Engineer: The binder covers a patch made mostly of loops on a Zn-ribbon domain-containing OB-fold protein from Streptacidiphilus.

Target sequence: MNPPTLTVPATADEAGLDYQRCRWCGTPSYRRLLCPTCASPDLADARSEGIGIVTRPPQSSQSEAVVQLLEGFTVQGRVIGALNGAVHPGAAVRLCLHPEEMAFRLCPVGEGPRG

Starting minibinder, our first baseline: SIYARLEILRPKFAGYRKNPSPEIFERIMKLAKKDKKYIKKQPSLSNKEKKELIQQIEEFEEGVDKYDKKRNN

How do they meet?

Analyst: Binder helices 1 and 3 lie across target L33, L34 and P41, with target R31 and R32 nearby. All structures and binding effects here are computed, with nothing synthesized or tested.

Engineer: The first trial is Y3N+E59Q. Binder Y3 touches target T5, and E59 forms a salt bridge with target R32. What is the impact on binding?

Analyst: Predicted strength falls sharply, and no reliable pose emerges. Losing the ring or the charge could be responsible.

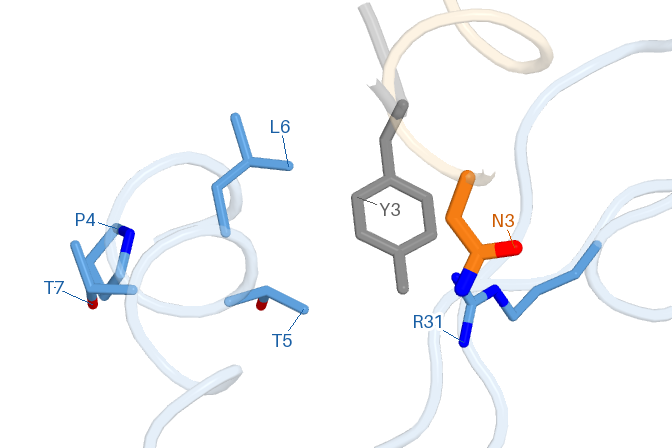
Y3N near target T5, L6 and R31, with the old side chain gray, the new one orange and target residues blue. Dashes in these pictures mark polar contacts in a single prediction; the text goes by what most predictions agree on, which may be fewer bonds.

Engineer: In E7D+A14R, binder E7 has no steady contact and A14 rests on target P41. Does this strengthen, weaken or preserve binding?

Analyst: Preserves it, by this estimate. R14 hydrogen-bonds to the backbone of target P41 and pairs with target D42, while binder Y3 leaves target T5. The extra contacts bring no net gain, so the baseline stays.

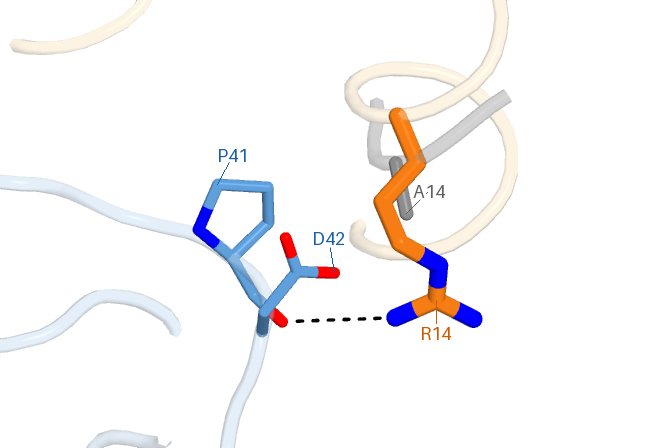
A14R beside target P41 and D42.

Engineer: Would Y3H+R10W disrupt binding? Binder Y3 touches target T5, while R10 hydrogen-bonds to the backbone of target R32 and L33 and touches P41 and L43.

Analyst: Yes, severely in the prediction, leaving the placement uncertain. Tryptophan probably cannot reproduce arginine's hydrogen bonds, though Y3H may contribute.

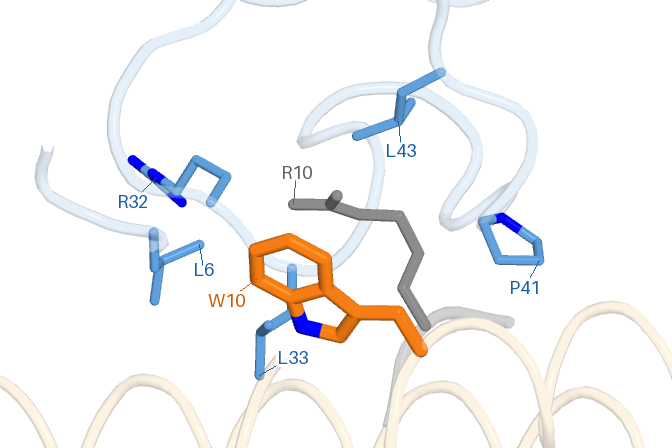
R10W overlaid on the baseline pose, near target R32, L33 and P41.

Engineer: Binder Q56 meets target L6, and F60 lies against target L33 and L34. Claim: Q56K+F60L and the baseline bind about equally. True or false?

Analyst: False; the variant is predicted to bind far worse, with no dependable pose. Leucine may cover the target leucines less fully, and lysine may be repelled by target R31.

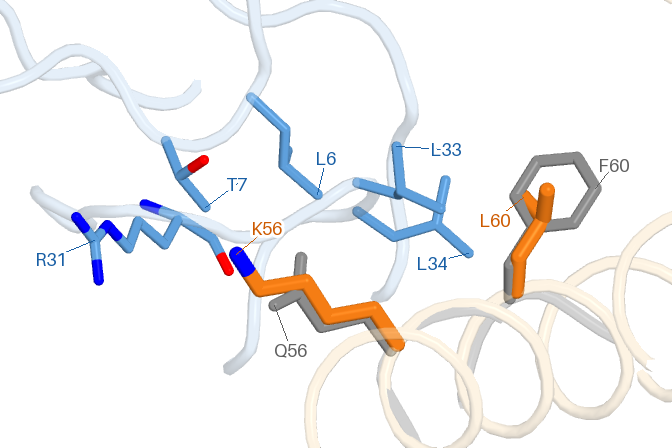
Q56K+F60L overlaid on the baseline pose, near target R31, L33 and L34.

Engineer: What is the impact of K51R+Q56M? Binder K51 has no steady contact, and Q56 touches target L6.

Analyst: Predicted strength increases, making this the baseline. M56 reaches target L6 and R31, and binder E59 now also rests against target R32, though contacts with target T5, L43 and P41 thin out. Methionine plausibly suits the leucine and arginine's hydrocarbon stem. R51 makes no steady contact, but its share isn't isolated.

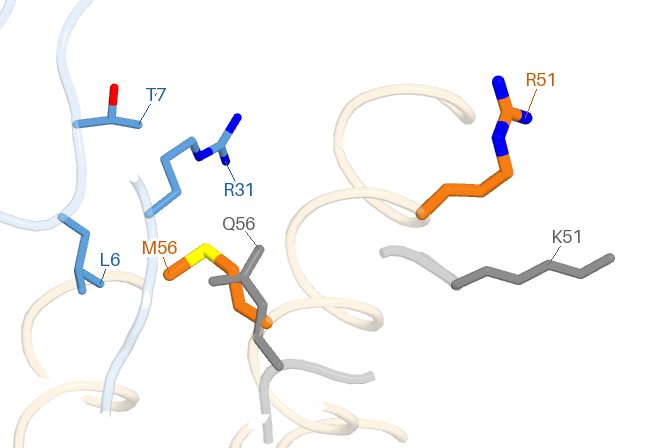
K51R+Q56M, with target L6, T7 and R31.

Engineer: Your estimate for L9M+R10E? Binder L9 now touches target L33, and R10 still bonds to the backbone of target R32 and L33.

Analyst: Weakens binding greatly, by this estimate, and the pose is unresolved. Glutamate cannot donate hydrogen bonds to backbone carbonyls, a likely cost whatever M9 does.

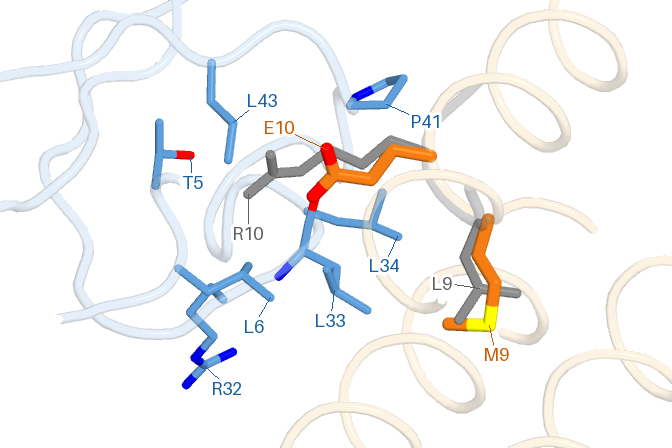
L9M+R10E overlaid on the baseline pose, near target R32, L33 and P41.

Engineer: Would Y3L+F13S disrupt binding? Binder Y3 only grazes target L6, T7 and R31, while F13 covers target L34, A39 and P41.

Analyst: Yes, predicted binding is badly disrupted, without a trustworthy pose. Small, polar serine would leave that nonpolar patch uncovered, although Y3L could matter too.

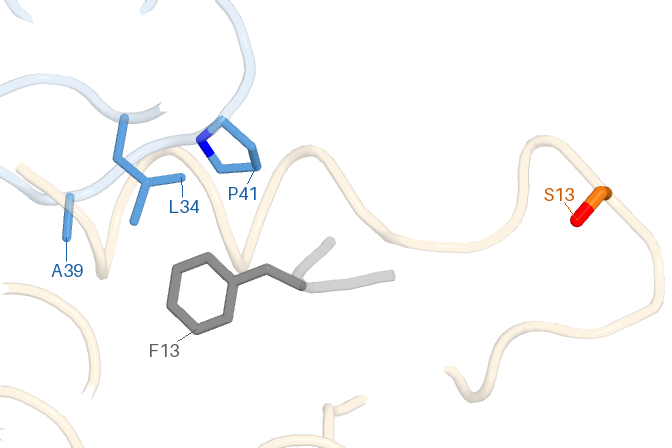
F13S overlaid on the baseline pose, near target L34, A39 and P41.

Engineer: R10H+F60E replaces the binder's backbone-binding arginine and its ring on target L33 and L34. True or false: it binds about as well as the baseline?

Analyst: False; it is expected to bind far worse, and its placement is unclear. Histidine probably lacks the reach, and glutamate would put a charge against leucines.

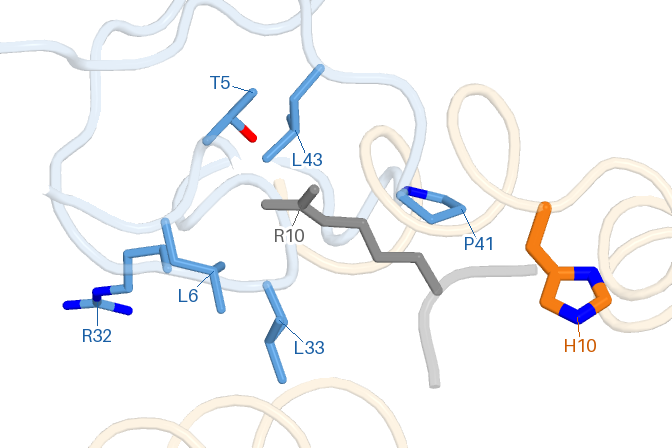
R10H overlaid on the baseline pose, near target R32, L33 and P41.

Engineer: How does E7D+K48W affect binding? Binder E7 now touches target L6, and K48 forms a salt bridge with target E64.

Analyst: Predicted strength drops steeply. The pose shifts, D7 has no steady contact, and W48 merely brushes target R31. E7D was tolerated alongside A14R on the earlier baseline, so suspicion leans toward the bulky tryptophan.

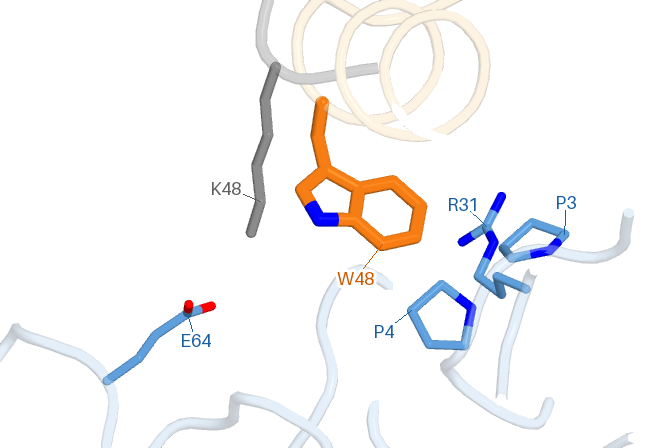
K48W with target R31 and E64.

Engineer: Does E7Q+E52D strengthen, weaken or preserve binding? Binder E7 touches target L6, and E52 lies against target R31 in a salt bridge.

Analyst: Preserves it, by this estimate, so the baseline stands. Q7 grazes target L33, D52 loses steady contact, and binder R10 moves its hydrogen bonds to the backbone of target P41 and L43. Binder K48 also loses target E64, suggesting that neither salt bridge is essential.

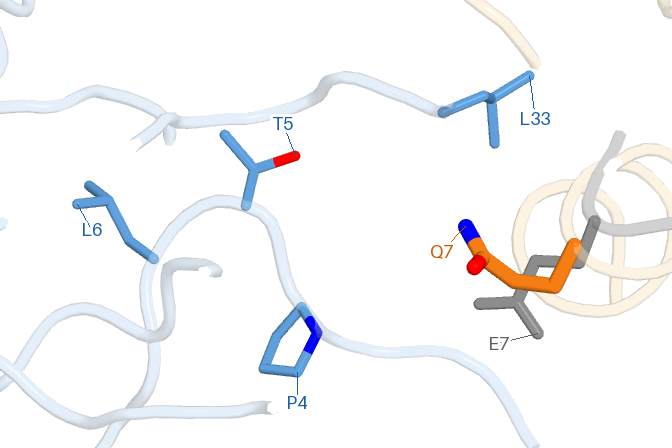
E7Q near target L6 and L33.

Engineer: Would L6F+L9R disrupt binding? Binder L6 lightly contacts target L6 and L33, and binder L9 rests on that same L33.

Analyst: Yes, heavily in the prediction, with no clear docking position. Arginine brings charge to a nonpolar contact, and phenylalanine may crowd it.

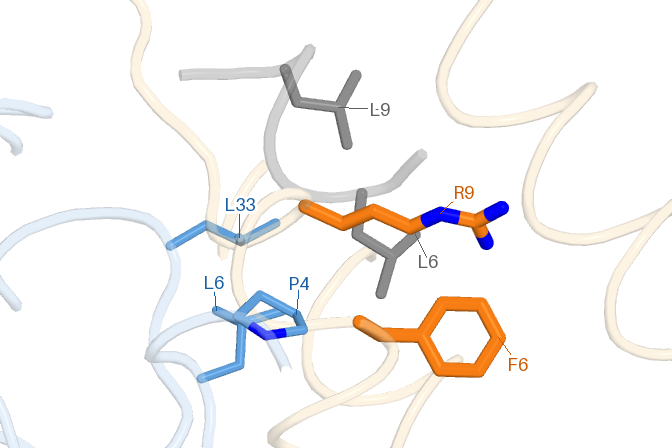
L6F+L9R overlaid on the baseline pose, near target L6 and L33.

Engineer: Binder R10 holds the backbone of target R32 and L33, while R17 bonds to the backbone of target A39 and touches P41. Claim: R10E+R17Q binds about like the baseline.

Analyst: False; predicted binding is far worse, and no pose is convincing. Both variants containing R10E fare this way, consistent with a need for arginine there, so R17Q's own effect is unknown.

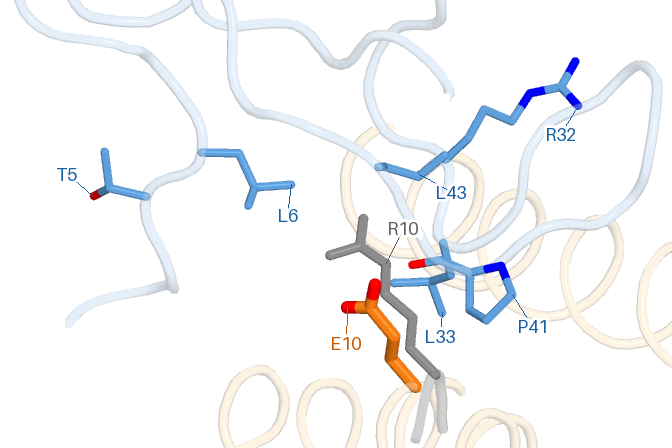
R10E near target R32, L33 and P41.

Engineer: What is the impact of E7I+M56F? Binder E7 touches target L6, and M56 touches target L6 and R31.

Analyst: Computed strength decreases greatly, leaving the arrangement in doubt. A rigid ring may not fit where flexible methionine does, or isoleucine may be unsuitable at position 7.

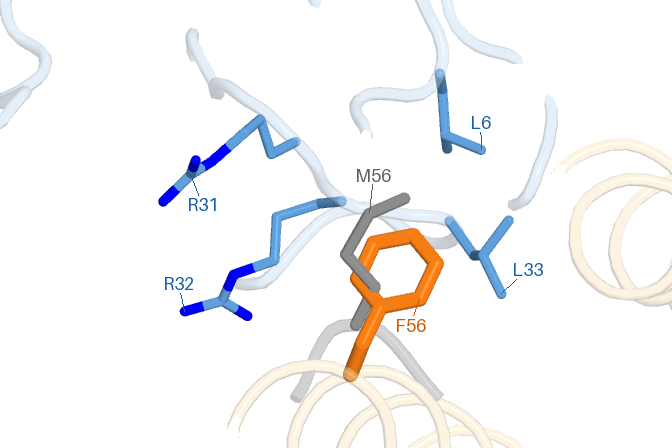
M56F near target L6, R31 and L33.

Engineer: Your estimate for F13M+E59D? Binder F13 covers target L34, A39 and P41, and E59 pairs with target R32.

Analyst: Strengthens binding, by this estimate, and both changes join the baseline. M13 keeps target L34 and P41, and D59 keeps the salt bridge. Binder R17 moves from target A39 and P41 to bond with the backbone of target C38 and touch S40. Methionine may let the helix settle differently, but neither change can be credited alone.

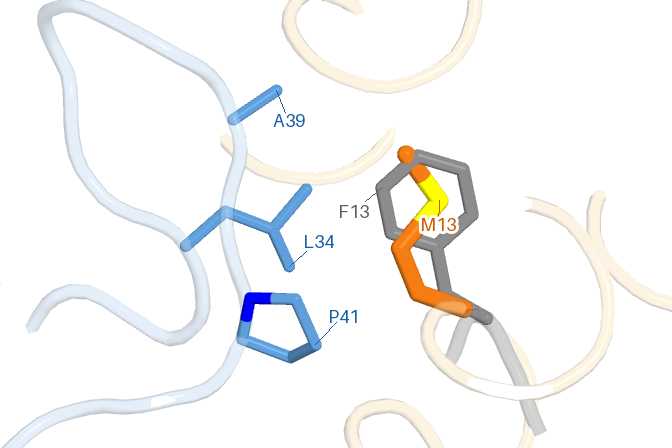
F13M beside target L34, A39 and P41.

Engineer: Would L9V+A14N disrupt binding? Binder L9 contacts target L33, and A14 just skims target P41.

Analyst: Yes, the predicted loss is large, and the binder has no reliable placement. Valine may fall short of target L33, and both new residues favor helices less than those they replace.

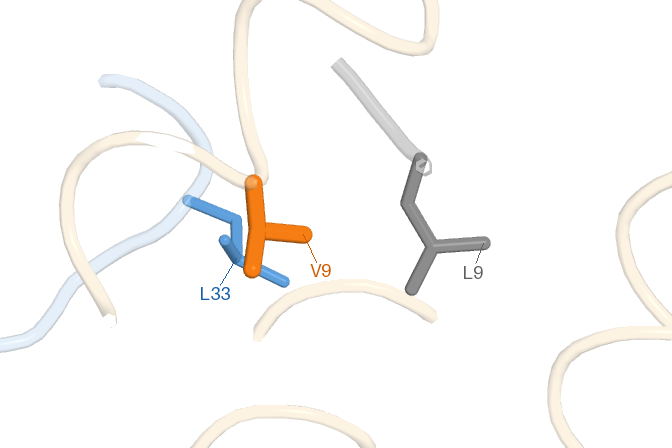
L9V overlaid on the baseline pose, beside target L33.

Engineer: Binder R17 engages target C38 and S40, and F60 covers target L33 and L34. True or false: R17K+F60V binds about as well as the baseline?

Analyst: False; modelled binding is far worse, with the pose undetermined. Valine probably leaves the leucines exposed, and lysine keeps the charge without arginine's hydrogen-bonding geometry.

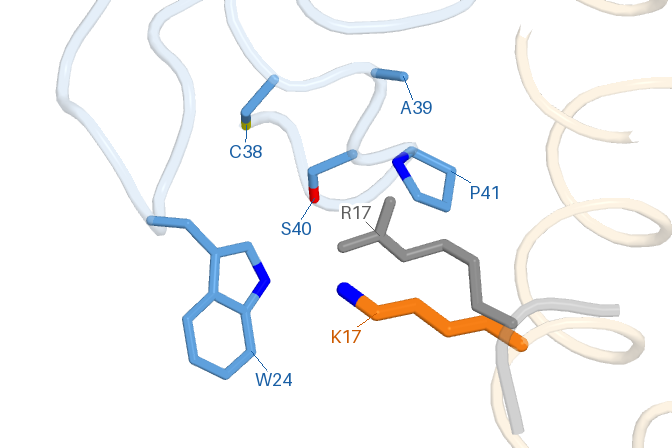
R17K near target C38, A39 and S40.

Engineer: Which design is best overall?

Analyst: The one carrying F13M+K51R+Q56M+E59D, predicted to bind far better than the start, with a confidently modelled interface.

Its sequence: SIYARLEILRPKMAGYRKNPSPEIFERIMKLAKKDKKYIKKQPSLSNKEKRELIQMIEDFEEGVDKYDKKRNN

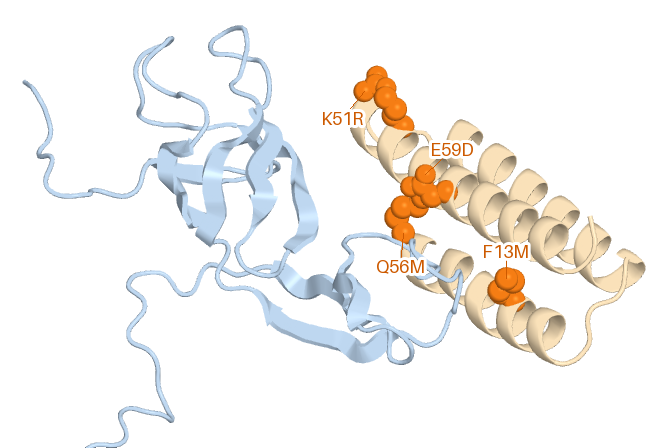
The final complex, with the target pale blue, the binder pale orange and side chains that differ from the start as orange spheres.

Engineer: What does this target want from a binder?

Analyst: The predictions favor nonpolar cover for target L33, L34 and P41, supplied by binder L6, L9, M13, M56 and F60, with Y67 against target A39. They favor arginines at binder positions 10 and 17 to bond with the target's loop backbone, and an acidic side chain at 59 facing target R32. Binder K48 pairs with target E64, though that bridge appears dispensable.

The predictions argue against replacing binder R10, shrinking F60, putting charged or small polar residues on the nonpolar patch, or adding bulky rings at binder positions 48 and 56. Because every trial pairs two changes, these preferences remain inferences.